Target, a DUF305 domain-containing protein from Cytophagales: MKRNSFLAAGLLSLFLSVSALAQTTTSAASPLVIPLQQAASKLKSVQVTGDPDYDYVFRMRLLGQGALEMAKVEALQGTDPATKQKAQAFVEAKQKELADLEALQRQMRPSRPNQAYVQQQSRQVEAIVLKMQPDGVAAKLTGKLDDDFSTLLTEYNRDASDLSKAYLSFGTNASVKAVAQKMVAN

Starting binder, a nanobody (VHH): QVQLQESGGGLVQAGGSLRLSCAASERISSLYAMGWFRQGPGKEREFAAAISWSDGSTYYADSVKGRFTISRDNDKNTVYLQMNSLKPDDTAVYYCAADNFSLLLSDFKKVFADYWGQGTQVTVSS

Computed backbone of the complex, before any changes:
Amino acid sequence: MKRNSFLAAGLLSLFLSVSALAQTTTSAASPLVIPLQQAASKLKSVQVTGDPDYDYVFRMRLLGQGALEMAKVEALQGTDPATKQKAQAFVEAKQKELADLEALQRQMRPSRPNQAYVQQQSRQVEAIVLKMQPDGVAAKLTGKLDDDFSTLLTEYNRDASDLSKAYLSFGTNASVKAVAQKMVAN
Amino acid sequence: QVQLQESGGGLVQAGGSLRLSCAASERISSLYAMGWFRQGPGKEREFAAAISWSDGSTYYADSVKGRFTISRDNDKNTVYLQMNSLKPDDTAVYYCAADNFSLLLSDFKKVFADYWGQGTQVTVSS
């Protein structure tokens, strides 16, 4: 039953088939939340170096890519013109931001792991992962795409700010710190 | 729901070649990349190779570069790994992986992919 690609005995937990338990699962999630959930899963699983500057950039790229994909869904499938325009503006801004973060990451060679940063950033990642479980923010969504976009964008901005605040206590790269300061300022 | 199925593993003498295949059971929406990881006896799973689904660009681990070639057939939802000049250190279970989250191809080695196969054994004898 199962998990990923495995038919573990664990079929179970869930439901329904039962077998459905079942299992099921559920691809019933809102198309807006799916990319954020994928980002959270990758934030938890990513092999990081422990270097605050390098790892912050990589995590912001993961989180931001999820938000970018979420905003594309709203821009394409939303119904309120003002909300769709906001989503499209977000797509354009985020694409440039992600390209800038990618360029920064390519220029860096991680060299100085910092265990205190690893522990503190892990707490922020765990909070994001918990929020993105099916009984977290997804359970509060209404099914009205425009409203759900606004809710999820607020959650993304909070997560981006939280990761950035945690980084700024440890960061040493001026360009990366400037990015983080911008994320905190809103 | 998507299942990845590897094939082509087996026993081969050092210096020999094998070709692995991995087919997805159905088309994966927004597929970004597919690749191969391997786990040798007593070792942790390590990245071997990845290929972009959109433009066919490739990325290899240093340990296999020049000896292994990854390729794809988009119409068949299949990725291939041609393994030449095999060494005993290449003995491992080889896992196919696929991901539909858009990242740099080089990041594929650093994240847990969305889909995994059950693995195929490759054994290289001295």

The site was a mostly helical surface where the target's hydrophobic V46, F58 and L62 lay among charged and polar residues such as K42, Q47, R61 and E102. The binder met it with CDR3, which held every position changed below (numbering is sequential along each chain, not an antibody scheme). All structures and binding changes were computed, not measured.

## Variant 1: K109H/K110V

The binder's K109 had no steady contact, while K110 lay against target F58 and made a backbone-to-backbone hydrogen bond with Q47. The predicted call on K109H/K110V was reduced binding. No reliable pose emerged, and neither change could be blamed alone.

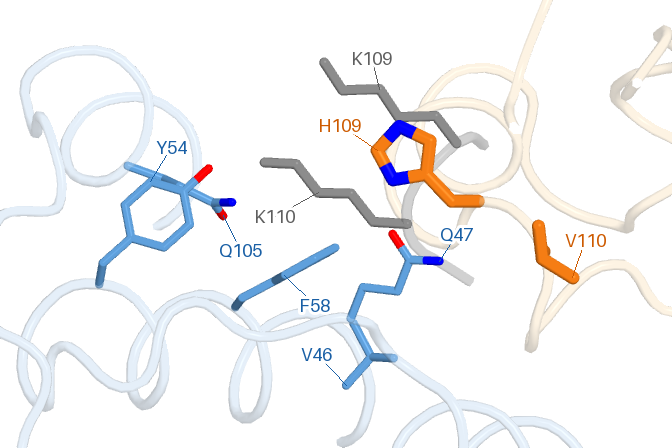
K109H/K110V laid onto the earlier pose near target Q47, Y54 and F58, with old side chains gray, new ones orange and target residues blue. In every panel, a dashed line is a polar contact in that particular model; the discussion ignores those that don't recur across predictions.

## Variant 2: F101L

The binder's F101 nestled among target Q38, A39, K42, L62, Q65 and G66. Per the model, F101L probably lowered affinity. The binder could not be placed with confidence. Leucine is hydrophobic too, but may have been too small to fill the space of a flat ring.

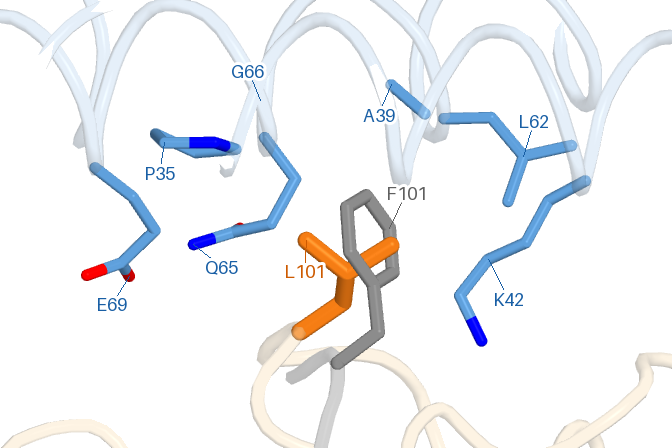
F101L beside target A39, K42, L62 and Q65.

## Variant 3: S102R

The binder's S102 rested against target Q65. Introducing S102R increased predicted affinity, making this the current lead. The arginine formed a salt bridge with target E102, likely the main gain since serine lacks both the reach and the charge, and a backbone hydrogen bond with R61. The pose shifted, bringing binder L104 against target Q105 and R106 and letting D107 hydrogen-bond to Q105, while contacts with Q38, K42 and L62 were lost.

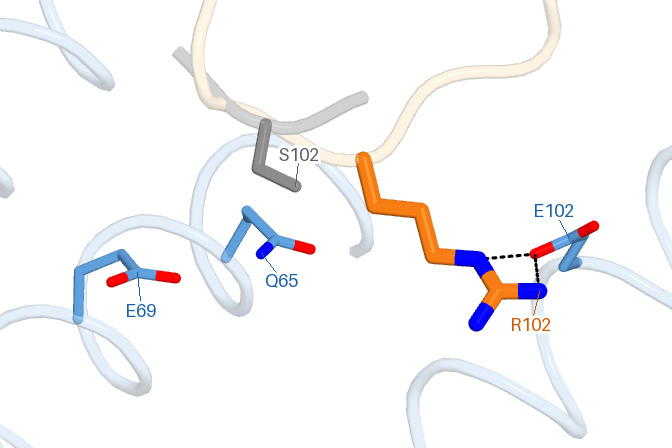
S102R with target Q65, E69 and E102.

## Variant 4: Y115K

The binder's Y115 only grazed target Q38. With Y115K, the target was expected to be held more weakly. Lysine found no steady partner, and binder F112 lost its backbone hydrogen bond to target S45, so the tyrosine may have helped support the loop.

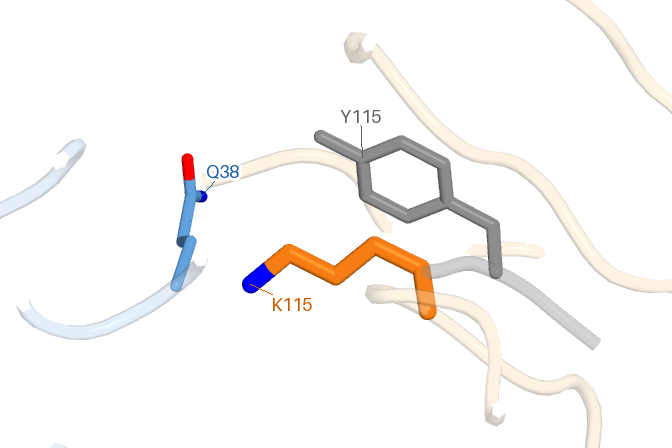
Y115K near target Q38.

## Variant 5: K110E

In the current lead, binder K110 hydrogen-bonded to target Y54 as well as contacting Q47 and F58. For K110E, the prediction was sharply reduced binding. The model found no dependable pose. A shorter, negative side chain was probably a poor substitute beside these aromatic rings.

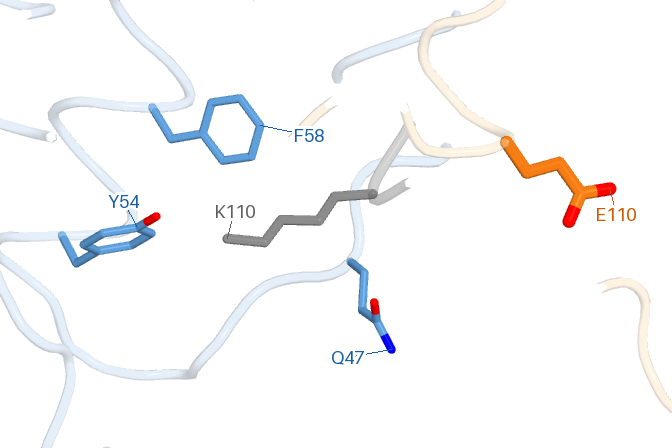
K110E laid onto the earlier pose, with target Q47, Y54 and F58.

## Variant 6: S106R

The binder's S106 made no lasting contact with the target. According to the model, S106R probably boosted affinity, and it became the current lead. Arginine hydrogen-bonded to target Y54 and the backbone of Q105 and M108, which apparently outweighed its closeness to the positive R109. As the pose shifted, binder D107 gained a hydrogen bond to Y54 and F112 regained its bond to K42, while contacts with G66 and Q38 dropped away.

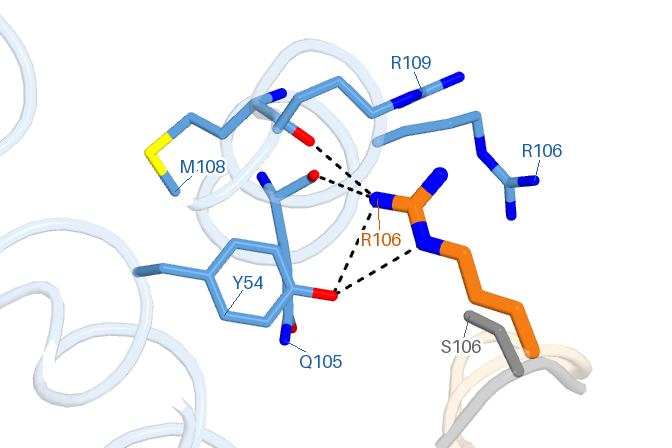
S106R with target Y54, Q105, M108 and R109, the old binder laid onto the new pose.

## Variant 7: D107I

The binder's D107 hydrogen-bonded to target Y54 and Q105 and leaned on F58. Putting in D107I greatly decreased predicted affinity. No convincing pose remained. Isoleucine might suit F58, but its side chain cannot hydrogen-bond, which probably mattered more.

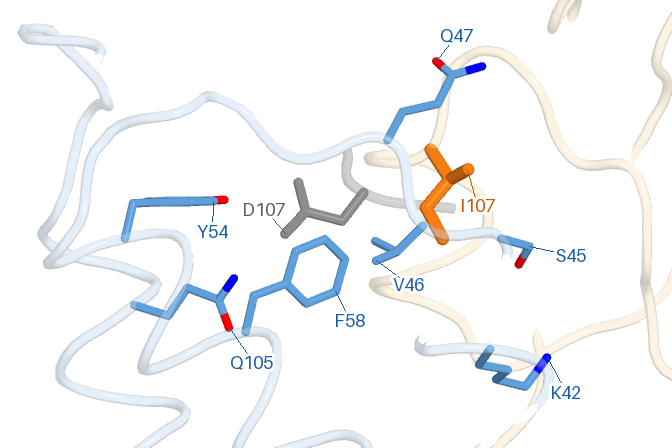
D107I laid onto the earlier pose, with target Y54, F58 and Q105.

## Variant 8: R102Y

The binder's R102 paired with target E102 and made backbone hydrogen bonds with R61 and Q65, despite the like charges of target R61 and R106 nearby. With R102Y in place, the modelled hold on the target was far weaker. The pose became uncertain, plausibly because tyrosine offered bulk without a charge for E102.

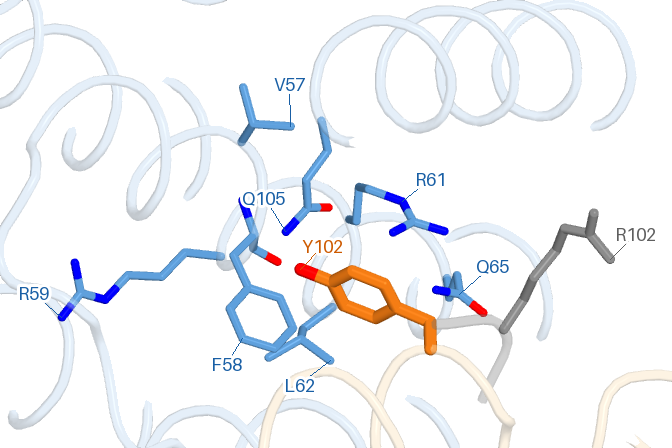
R102Y laid onto the earlier pose, with target F58, R61, L62 and Q65.

## Variant 9: D99S

The binder's D99 formed a salt bridge with target K42. The computed verdict on D99S was a large drop in binding. The model could not settle on a pose. Binder D114 also paired with K42, but apparently could not cover for the missing acid.

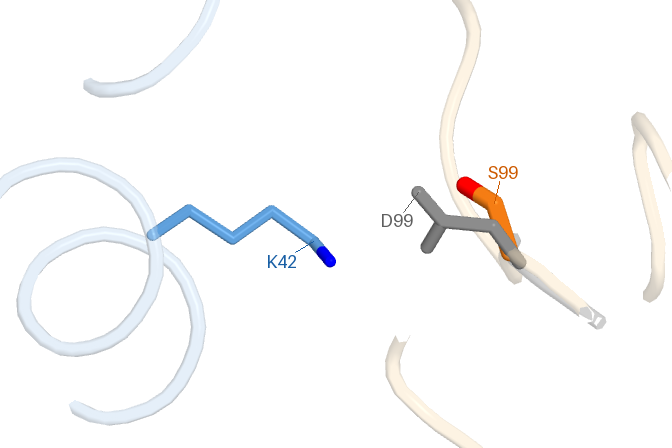
D99S laid onto the earlier pose, with target K42.

## Variant 10: R106D

The binder's R106 hydrogen-bonded to target Y54 and the backbone of Q105 and M108, close to R109. The model indicated that R106D probably lowered affinity a great deal. Aspartate made no steady contact, even with the oppositely charged R109. The pose moved, and binder D107 traded its bond to Y54 for a salt bridge with R61. Length and hydrogen-bond donors seemed to count for more here than matching the nearest charge.

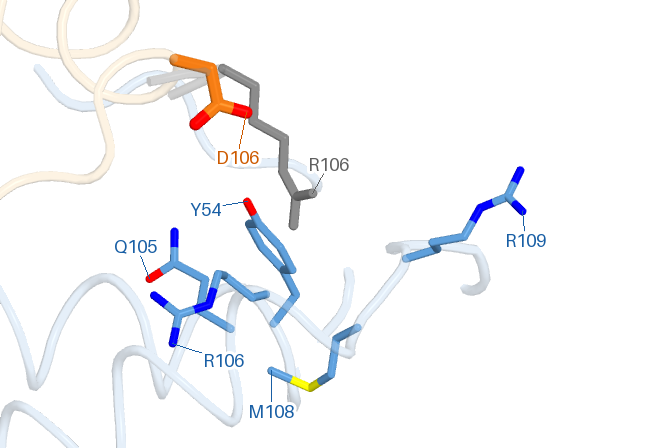
R106D with target Y54, Q105, M108 and R109.

## Variant 11: D107N

The binder's D107 still bridged target Y54 and Q105 beside F58. Introducing D107N cut predicted affinity steeply. No trustworthy pose was found, although asparagine is polar and nearly the same size. Together with D107I, this suggested a need for the carboxylate itself, perhaps as a stronger hydrogen-bond acceptor.

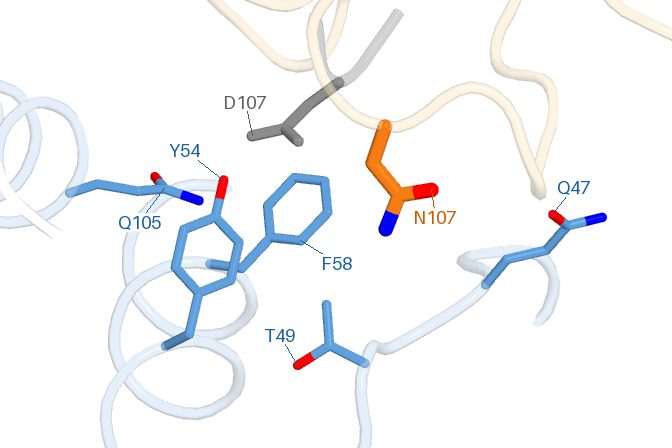
D107N laid onto the earlier pose, with target Y54, F58 and Q105.

## Variant 12: K110V

The binder's K110 lay along target Q47 and F58, backbone-bonded to Q47. With K110V alone, the target was predicted to be held much more weakly. The binder had no well-defined placement. Valine retains the backbone groups for that bond, so the loss probably traced to its short, branched, uncharged side chain.

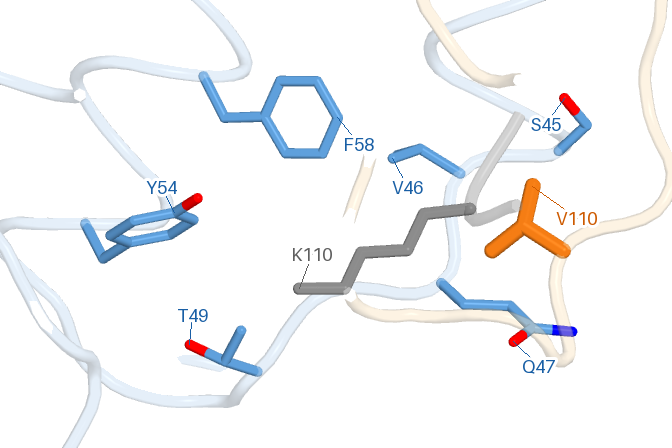
K110V laid onto the earlier pose, with target Q47, T49, Y54 and F58.

## Variant 13: F101D

The binder's F101 sat among target Q38, A39, K42, L62 and Q65. The predicted call on F101D was severely reduced binding. No credible pose came back. Even with K42 nearby, a small acid was likely a poor fit for a partly hydrophobic hollow where leucine had already fallen short.

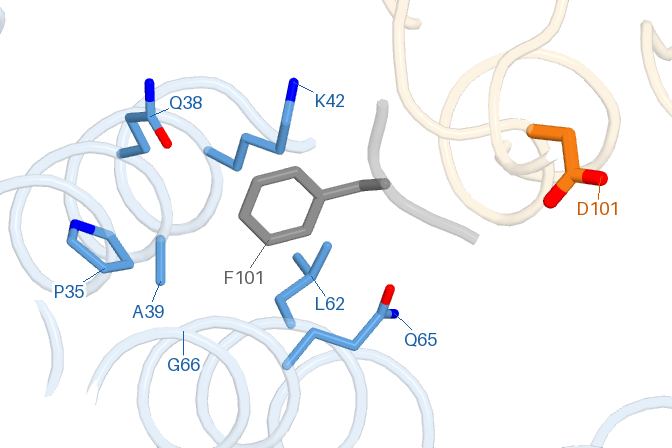
F101D laid onto the earlier pose, with target A39, K42, L62 and Q65.

## Variant 14: R102S

This change returned binder R102, the partner of target E102, to its original serine. Per the model, R102S probably lowered affinity substantially. Serine kept the backbone bond with R61 and touched Q65, but the salt bridge was gone, and binder R106 lost its bond to Y54. The pairing with E102 thus seemed to help steady the rest of the loop.

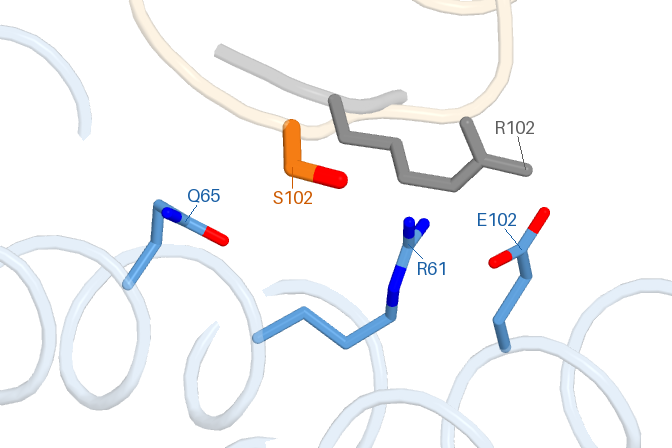
R102S with target R61, Q65 and E102.

## Variant 15: K110L

The binder's K110 contacted target Q47 and F58 as before. Swapping in K110L markedly decreased computed affinity. The pose was again unresolved. Leucine reaches farther than valine, so adding hydrophobic bulk against F58 was apparently not enough to replace lysine.

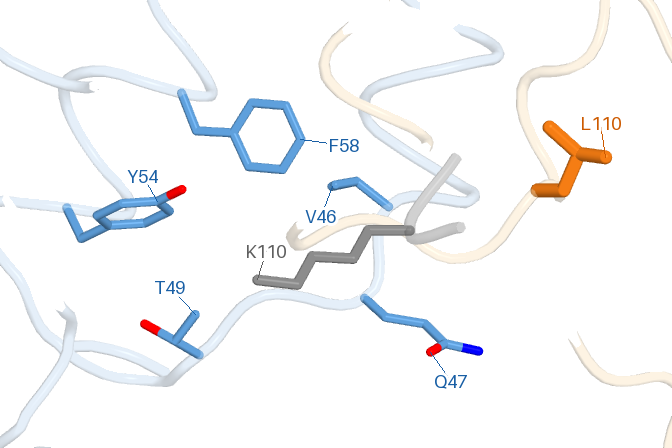
K110L laid onto the earlier pose, with target Q47, Y54 and F58.

## Variant 16: D99Y

The binder's D99 was salt-bridged to target K42. With D99Y, the expected grip on the target was far looser. The model gave no firm pose. A small and a large neutral residue had now both fared badly, pointing to charge as the likely requirement.

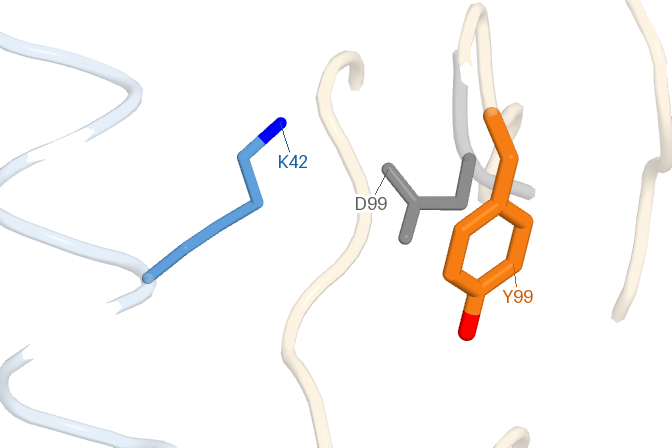
D99Y near target K42.

## Variant 17: K110R

The binder's K110 ran past target Q47 and F58, with its backbone bonded to Q47. The prediction for K110R was enhanced binding, and it became the current lead. Arginine kept those contacts, added a side-chain hydrogen bond to the Q47 backbone and reached T49. It probably worked by preserving the long, positive side chain that glutamate, valine and leucine lacked while offering more donors.

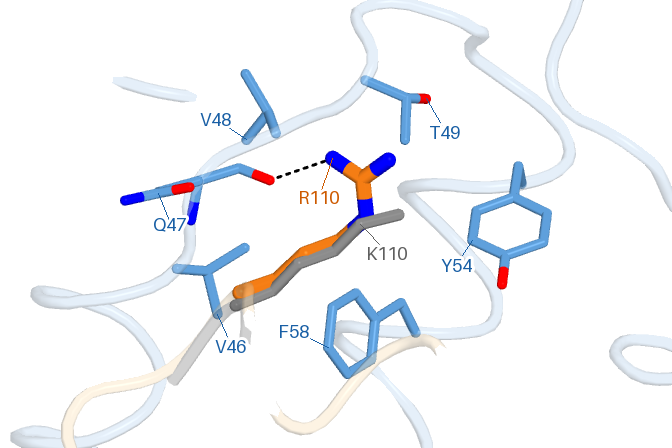
K110R with target Q47, T49, Y54 and F58.

## Variant 18: N100T/K109D

In the current lead, binder N100 had no steady contact and K109 just brushed target Q47. By the model's estimate, N100T/K109D probably boosted affinity, and both changes were kept. Neither new residue gained a contact, so the cause was unclear and neither could be credited alone. Elsewhere, binder L103 settled on target F58, binder R106 lay against target R109, and binder R102 no longer sat near the like charge of R61, while D107 lost its bond to Q105.

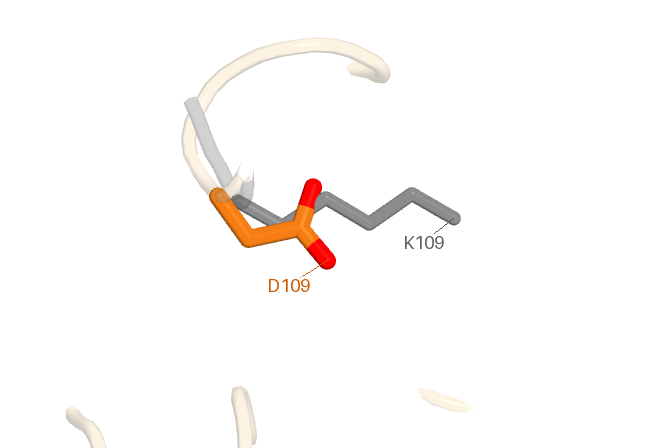
K109D, with no target residue close enough to be drawn.

## The resulting design

The best design overall carried N100T/S102R/S106R/K109D/K110R. It had a confidently modelled interface and was predicted to bind far better than the start.

Final sequence: QVQLQESGGGLVQAGGSLRLSCAASERISSLYAMGWFRQGPGKEREFAAAISWSDGSTYYADSVKGRFTISRDNDKNTVYLQMNSLKPDDTAVYYCAADTFRLLLRDFDRVFADYWGQGTQVTVSS

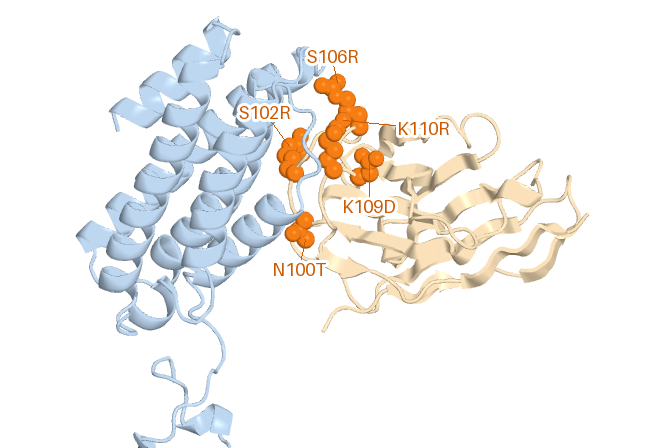
The whole final complex, with the target pale blue, the binder pale orange and the side chains that differ from the start as orange spheres.

## What the predictions favor

The predictions favored a CDR3 with an acid at 99 for target K42, phenylalanine at 101 in the hollow by A39 and L62, and aspartate at 107 against Y54 and F58. Arginine was preferred at three binder positions: 102 to pair with target E102, 106 to reach Y54 and the backbone of Q105 and M108, and 110 to bond to the Q47 backbone beside F58. Binder L103, L104, V111, F112 and D114 completed the interface but were never varied.

The model disfavored neutral residues at 99, 102 and 107, smaller side chains at 101, acids at 106 and 110, aliphatic residues at 110 and, less severely, lysine at 115. Even the conservative F101L and D107N lost predicted affinity, and charge matching alone was a poor guide, since arginine at 106 was favored right beside a target arginine.